The starting design was an antibody Fv that sat against its target, a tRNA nuclease CdiA C-terminal domain-containing protein from Coriobacteriia, with loops from both VH and VL spread over a surface of helix, strand and loop.

Target sequence: MKNNQGKIIIAPDINLWEQEYETAQALAKAGLTVEFVRRSEENRRTSADAVINGLVWEMKAPKADNARAIDRNLRRALHQSANIIFDSRRMKKLPDAVIERELRKHAQEVRSIKHLWFINRRQEIIDIK

Starting design: VH: QVQLQESGPGLVKPSETLSLTCTVSGFSVTDYDVHWVRQAPGKGLEWLGVIYEEVVINYNTPFTSRLTISVDTSKNQFSLKLSSVTAADTAVYYCARKLDTYFDHWGQGTLVTVSS VL: EIVLTQSPDFQSVTPKEKVTITCRASQSVDDNLHWYQQKPDQSPKLLIKHASTLVSGIPSRFSGSGSGTDFTLTINSLEAEDAATYYCQQSESLRRTFGQGTKLEIK

Folding the sequences together gives this model.
């Protein structure tokens, strides 16, 4: 019997934030391999870079339940990567449809976003851009 | 009904490998992470590690070179191996199921004594 | 690594008194702090999740509060069956850590 689940690979010296791990689990369940590697010495972030299909992705999983949190997290993510994963599962008061609409709006307006994936409450990975 | 049960040898000689199994029922090993925690006699709780799928990993830093955690989905079992044991590895070993971010169910624990 | 420091390490308490146990984190853990009770020769039992949410089936005399770095477990009217060791545990990082434990004994 074949297992179509992806993998999560974490370098030995890396301690992820729990929400990074939970985002990676959703991606792995969708068949993707998520590799966490130590950041370049030129970057002073406290967490690892996430590599999927040879690209570096910035993962955001905010708790705040408003449209401003969506904008703020996308702007912060762009300082780190043009490839963004937005996991809304902790944003409990906003419906998935509202969040998806806001993300599509930002992706259209902000040219520097190259890839944007949205993880909704059903743990589906939606390709926004 | 969620249950976890640790099993393994009660006595292990120094420098050998400690080998434990956690058998679970009431849930699938593919649906929940199971973590390993130990407690030396008279001491506090110490997190050891977790595995996702067949590939690894987060282990507590002091155990990185000695600890292997694995899963056997056909047997609904998690396994722990700790190599090169010393008396400091004498402890009760627990497996615990993660729900959300906390441990909602624990096994009863199994004591492993490392002694000549 | 996130270090959790509990206070006190040990307390001898008279039944029906109020008991307060603190847990201080070396960095913010938001509300990702949980409390466990462990009676002698038993496995740990979850009491409080996410700092302040009482687990179903746990007596209402138990409560938790705090966020960030400072957390408190309170037993408002101690009963003899509450003699145990209490642990806080953070889940802000994948590598979990526990406080060193607080042992309560009945006078």
């Amino acid at each position: 019997m074949k297992n179509n689940q992806g993998k999560i690979i974490i370098a030995p010296d890396i301690n992820l934030w729990e929400q990074e791990y939970e985002t990676a689990q959703a991606l792995a369940k969708a068949g993707l391999t998520v590799e966490f590697v130590r950041r370049s010495e030129e970057n002073r972030r406290t967490s690892a870079d996430a590599v999927i299909n040879g690209l570096v992705w910035e993962m955001k999983a905010p708790k705040a339940d408003n449209a401003r949190a969506i904008d703020r997290n996308l702007r912060r993510a762009l300082h780190q990567s043009a490839n963004i994963i937005f996991d809304s599962r902790r944003m409990k008061k906003l419906p998935d449809a509202v969040i998806e609409r806001e993300l599509r709006k930002h992706a259209q307006e902000v040219r520097s976003i190259k890839h944007l994936w949205f993880i909704n409450r059903r743990q589906e990975i939606i390709d926004i851009k | 009904q969620v249950q976890l049960q640790e099993s393994g040898p009660g006595l292990v000689k120094p420098s050998e490998t400690l080998s434990l199994t956690c058998t679970v029922s009431g849930f699938s090993v593919t649906d929940y992470d199971v973590h390993w925690v130990r407690q030396a006699p008279g001491k506090g709780l110490e997190w050891l590690g977790v595995i996702y799928e067949e590939v690894v990993i987060n282990y507590n830093t002091p155990f990185t070179s000695r600890l292997t955690i694995s899963v056997d989905t056909s047997k609904n079992q998690f396994s722990l191996k700790l190599s090169s044991v010393t008396a400091a590895d004498t402890a009760v070993y627990y497996c615990a199921r993660k729900l959300d971010t906390y441990f909602d169910h624990w096994g009863q624990g199994t004591l492993v004594t490392v002694s000549s | 690594e996130i270090v959790l420091t509990q206070s006190p390490d040990f307390q001898s308490v008279t039944p029906k008194e109020k008991v307060t146990i603190t847990c201080r984190a070396s960095q913010s853990v938001d509300d990702n702090l949980h409390w466990y009770q462990q009676k002698p020769d038993q496995s740990p039992k979850l009491l409080i999740k996410h700092a302040s949410t009482l687990v179903s089936g746990i007596p209402s005399r138990f409560s938790g509060s705090g966020s960030g770095t400072d957390f408190t477990l309170t037993i408002n009217s101690l009963e003899a069956e509450d003699a145990a060791t209490y642990y806080c545990q953070q889940s802000e990082s994948l590598r979990r850590t526990f406080g060193q434990g607080t042992k309560l004994e009945i006078k």

All structures and binding effects described here were predicted by computation, and none is an experimental finding. Residues are numbered sequentially along each chain rather than by an antibody scheme.

Target E18 formed salt bridges with VH K98 and VL R96, while target Y21 lay against VH D33, VH Y52 and VL L94. CDR-H2 reached the target strand bearing K7 and I8, and CDR-L3 followed the target loop around N15. VL D30 and D31 paired with target K63.

In the first trial, the predicted binding outcome for VH V55D with VL S91Y, relative to the starting design, was a large loss. The valine had rested against target K7, and the serine had only grazed target E18. The variant could not be placed reliably, so it was unclear whether the new charge, the bulky ring or both were responsible.

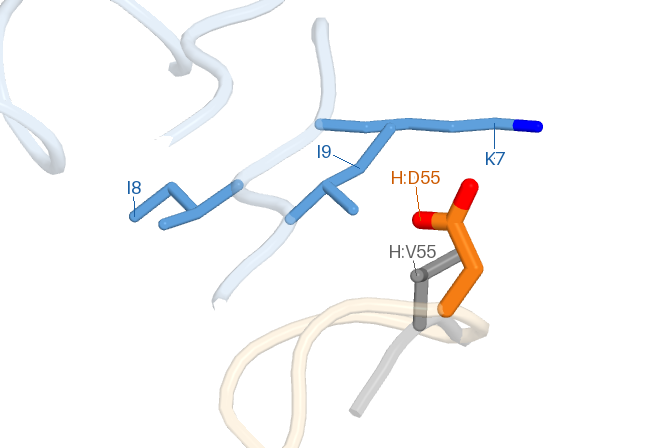
VH V55D near target K7, I8 and I9, with the variant laid onto the earlier pose (old side chain gray, new side chain orange, target residues blue). Only one of the repeated predictions is pictured each time, with dashes for its possible hydrogen bonds; the text counts only contacts that most of the models share.

Under VL R95F and R96H, the interface was predicted to become much weaker. VL R95 had hydrogen-bonded to the backbone of target P12 and I14, and VL R96 had paired with target E18. No dependable pose emerged, but a phenylalanine side chain cannot donate such bonds and histidine is mostly uncharged, so either replacement could have removed polar support.

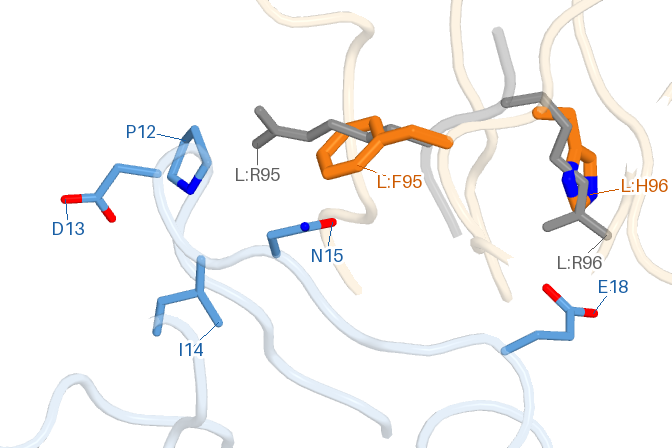
VL R95F and R96H beside target P12, D13, I14, N15 and E18.

VL Q27Y with VL S91R appeared to impair modelled binding severely. The original residues had made only glancing contact, VL Q27 with target W17 and VL S91 with target E18. An arginine might seem a natural partner for that glutamate, but the variant's position was too uncertain to show any pairing.

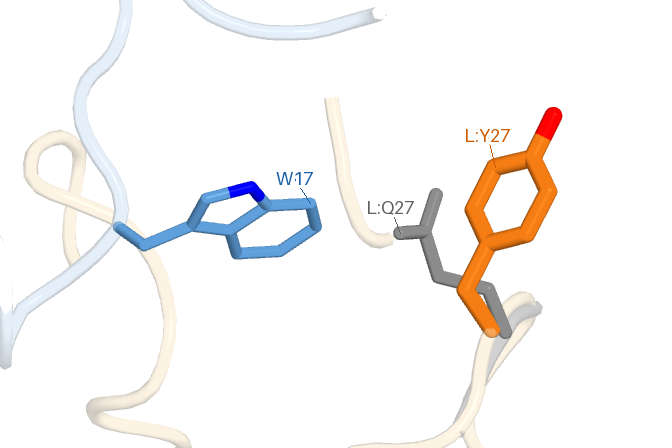
VL Q27Y near target W17, with the variant superimposed on the earlier pose.

With VH V55N and VL S91K, the binder was predicted to hold the target far less firmly. A polar amide replaced the valine beside target K7, and a long, charged side chain replaced the serine near target E18. The new contacts could not be established, nor the two effects separated.

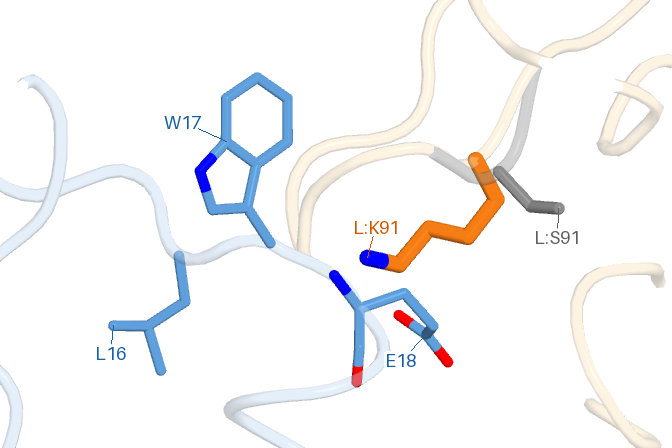
VL S91K near target L16, W17 and E18, with the variant laid onto the earlier pose.

For VH Y52L with VL S91H, the computed outcome against the starting design was a large loss. The tyrosine had lain against target I8, Y21, Q25 and A28, a patch that leucine might cover less fully. However, the variant had no trustworthy pose, and the enlargement of VL S91, shared with three earlier losses, offered another explanation.

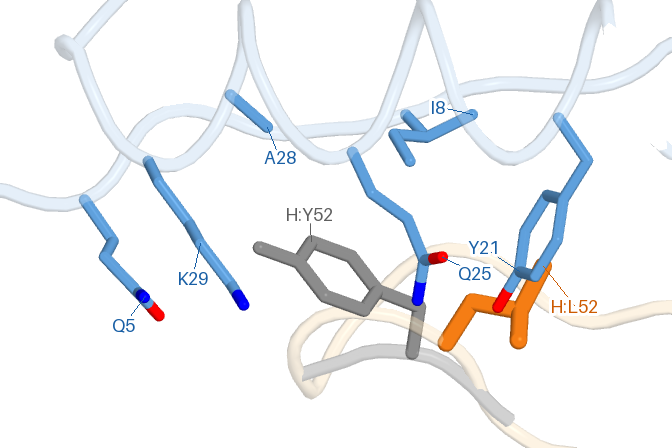
VH Y52L among target Q5, I8, Y21, Q25, A28 and K29, with the variant overlaid on the earlier pose.

Under VL L94D and R95F, the modelled interface became much weaker. VL L94 had contacted target Y21 and shared a backbone hydrogen bond with target L16, while VL R95 had bonded to the adjoining loop. Placing a carboxylate against an aromatic ring and removing the arginine's donors were both plausible costs, although the new arrangement was unresolved. The starting design remained the best design so far.

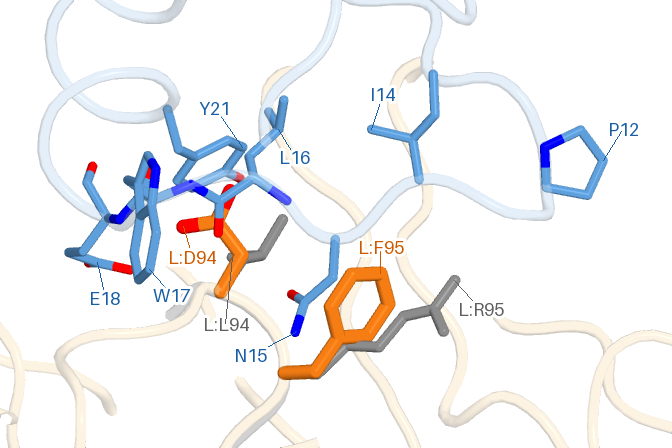
VL L94D and R95F near target P12, I14, N15, L16, W17, E18 and Y21, with the variant laid onto the earlier pose.

VH V56L appeared to improve predicted binding and was carried forward. Whereas valine had scarcely reached target I8, leucine settled against target I8, I10 and Y21, its extra carbon probably letting it fill this hydrophobic patch. Its neighbours also engaged the target: the backbone of VH E54 bonded to K7, and VH V55 gained contact with Q5 and a backbone hydrogen bond with I8.

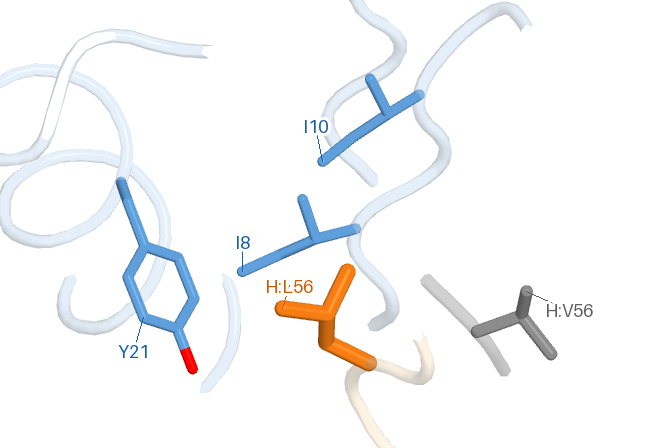
VH V56L beside target I8, I10 and Y21.

With VH E53G and V55I added, the binder was predicted to hold the target more firmly, and both replacements were kept. Glycine gave up a hydrogen bond to target Q5, while isoleucine retained contact with target K7 and I8 and extended to A28 and K29 on the helix. The loop also shifted. Backbone bonding to target I8 passed from VH position 55 to VH L56 and N58, and VH I57 met target Y21, while VH E54 lost its bond to target K7 and VH L56 its side-chain contacts with target I8 and I10. A larger hydrophobic group, the flexibility of glycine or both may have accounted for the gain.

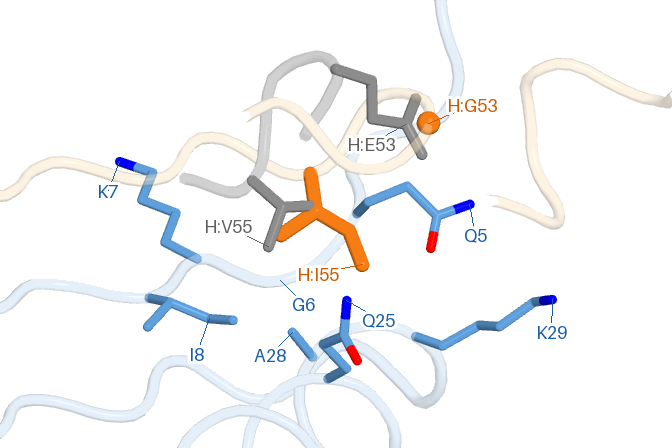
VH E53G and V55I among target Q5, G6, K7, I8, Q25, A28 and K29.

The predicted outcome for VH N58Y with VL S93F, compared with the best design so far, was a gain, and both were retained. VH N58 had made backbone hydrogen bonds with target I8 and I10; tyrosine instead rested on I10 and bonded to the backbone of target I14. VL S93 had by then only skimmed the target loop, whereas phenylalanine lay against its N15 and W17. Both rings plausibly buried more surface, though neither was tested alone.

Elsewhere, backbone bonds formed from VH T30, E54 and I55 to target K29, K7 and I8, respectively. VH L56 lost its bond to target I8, and VH I57 and N60 moved off target Y21 and P12.

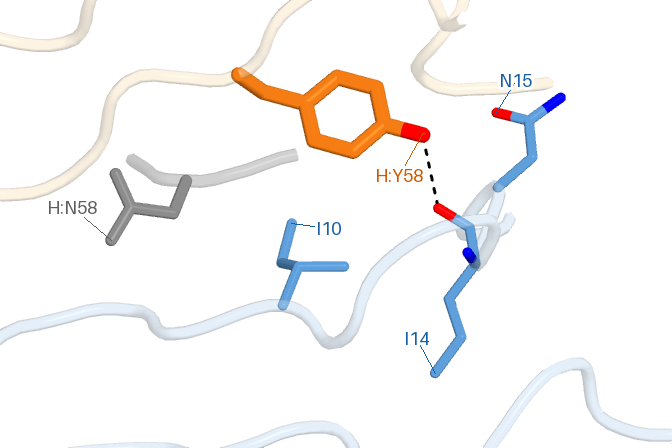
VH N58Y near target I10, I14 and N15, with the old binder laid onto the new pose.

Under VH V34L, the modelled interface became neither appreciably stronger nor weaker, and valine was kept. Neither residue made steady contact with the target. VH T30 and D31 lost their hydrogen bond and salt bridge to target K29, which suggested that those interactions contributed little.

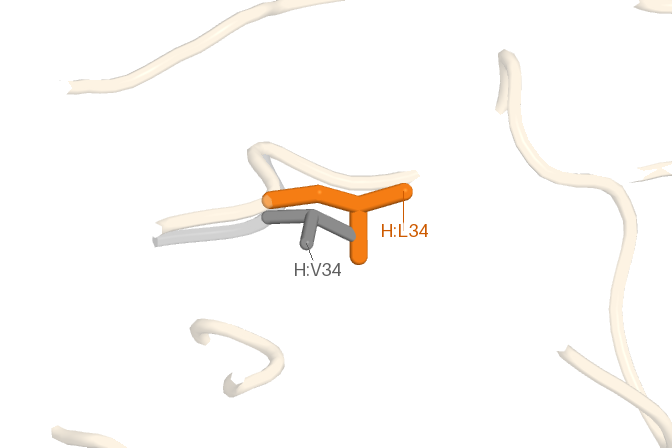
VH V34L, with no target residue close enough to be drawn.

VH Y52F appeared to have essentially no effect on predicted binding and was not adopted. Both rings lay against target Q25 and K29, implying that the tyrosine hydroxyl was dispensable in this setting.

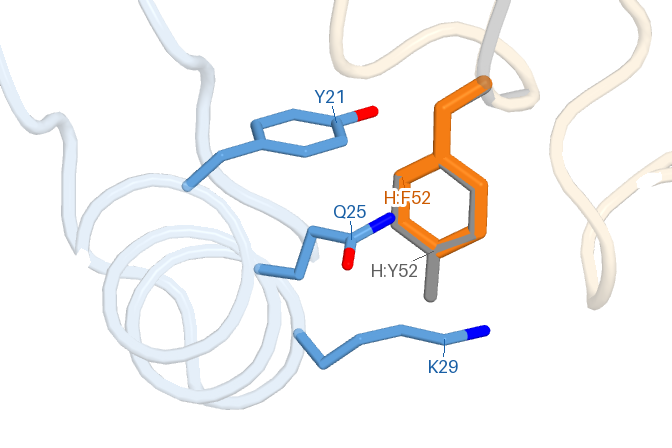
VH Y52F beside target Y21, Q25 and K29.

With VH D100R and VL S91R, the binder was expected to hold the target less firmly, and the pair was set aside. VH D100 had sat near the like charge of target E22, so a reversal might have helped, but the new arginine only brushed target E18 and E22. VL R91, like the serine, hardly engaged E18. The cost may have come from VH T101 losing contact with target E18 and VL D30 losing its salt bridge to target K63.

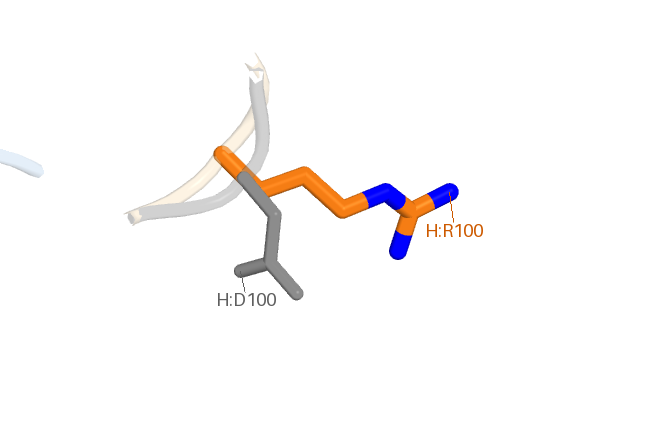
VH D100R, with no target residue near enough to be shown.

For VL S91K alone, the computed outcome against the best design so far was a large loss, and serine stayed. Both residues made only marginal contact with target E18, so the contacts did not explain the result. Since every variant with a larger residue here had fared worse, the position may have had little room, although only lysine was tested in isolation.

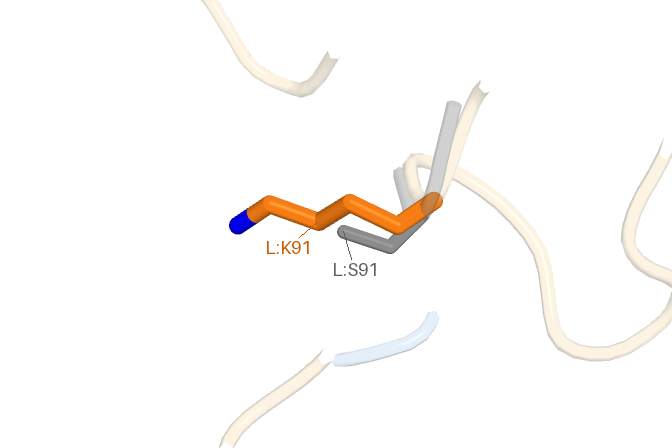
VL S91K, with no target residue within drawing distance.

Under VL F93Y, the predicted strength of the interface stayed about the same, and phenylalanine was retained. Tyrosine kept the contacts with target N15 and W17 and added a hydrogen bond to W17, but VL E92 lost its contact with that tryptophan. These changes may have offset each other, or the shared ring may have been what mattered.

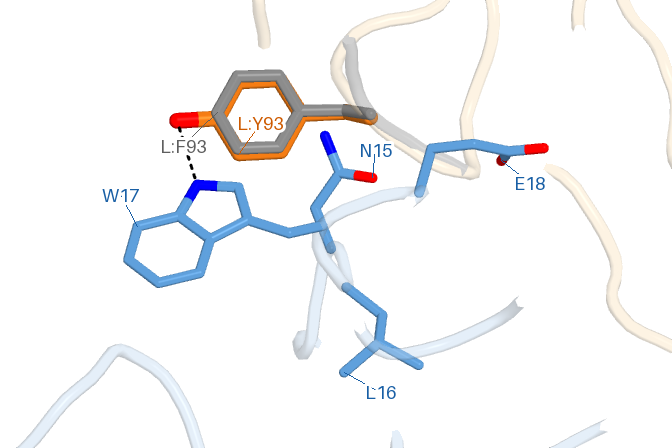
VL F93Y beside target N15, L16, W17 and E18.

VL D30Q appeared to leave modelled binding largely unchanged and was not carried forward. The salt bridge to target K63 disappeared, and glutamine found no steady partner. VL D31 also paired with that lysine, perhaps making a second acid redundant. The result also made this bridge a less likely cause of the loss seen with VH D100R and VL S91R.

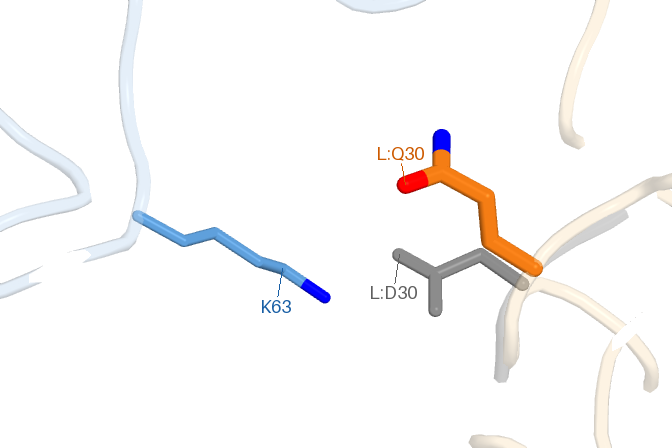
VL D30Q near target K63.

With VH Y52F and I57T, the binder was predicted to hold the target about as firmly as before, and neither replacement was kept. Phenylalanine again preserved the contacts with target Q25 and K29. Neither isoleucine nor threonine at VH position 57 steadily touched the target, which probably explained the tolerance there.

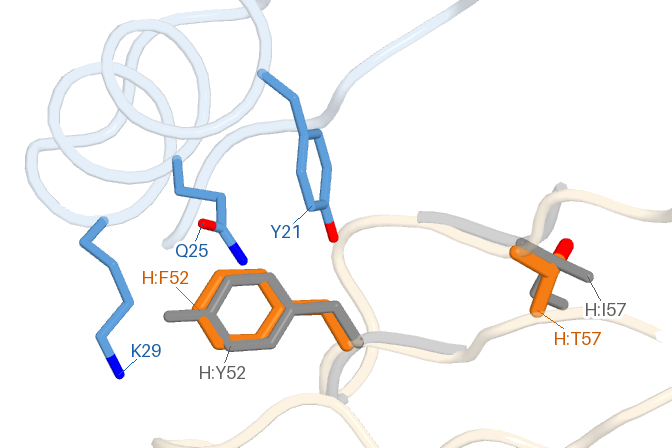
VH Y52F and I57T, shown with target Y21, Q25 and K29.

The best design overall thus carried VH E53G, V55I, V56L and N58Y together with VL S93F. It ranked far above the starting design in predicted binding, and its interface was modelled with confidence.

Final design: VH: QVQLQESGPGLVKPSETLSLTCTVSGFSVTDYDVHWVRQAPGKGLEWLGVIYGEILIYYNTPFTSRLTISVDTSKNQFSLKLSSVTAADTAVYYCARKLDTYFDHWGQGTLVTVSS VL: EIVLTQSPDFQSVTPKEKVTITCRASQSVDDNLHWYQQKPDQSPKLLIKHASTLVSGIPSRFSGSGSGTDFTLTINSLEAEDAATYYCQQSEFLRRTFGQGTKLEIK

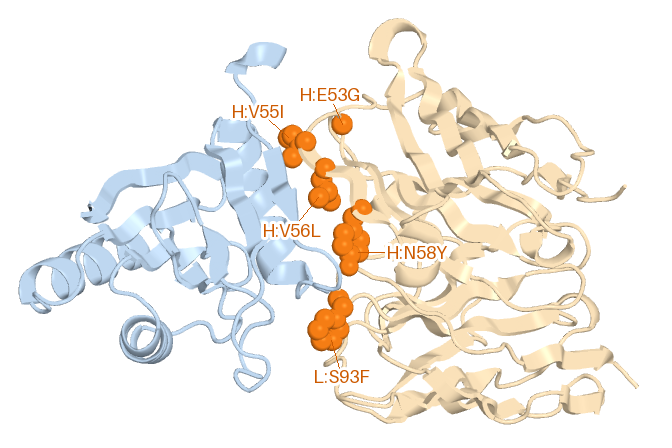
The whole final complex, with the target in pale blue, the binder in pale orange and the side chains that differ from the start as orange spheres.

Taken together, the predictions favored a binder that covered the target's hydrophobic strand and neighbouring helix with substantial nonpolar side chains. The clearest case was leucine at VH 56, which in the final complex again lay against target I8, I10 and Y21. Isoleucine at VH 55, spanning strand and helix, was favored jointly with glycine at VH 53. Aromatic rings at VH 58, over target I10, and VL 93, over target N15 and W17, were likewise favored as a pair. Either phenylalanine or tyrosine served at VH 52 and VL 93.

Around these contacts, the favored design kept positive charges at VH 98 and VL 96 for target E18, aspartate at VH 33 for hydrogen bonds to target Y21 and Q25, and CDR-L3 backbone bonds to target N15, L16 and E18, although their separate contributions were untested. Conservative changes at VH 34 and VL 30, and threonine at VH 57, brought no evident benefit. The predictions argued against the paired replacements that disturbed VL L94, R95 and R96, and most consistently against giving up the small serine at VL 91 for a bulky or basic side chain, despite the acidic target residue nearby.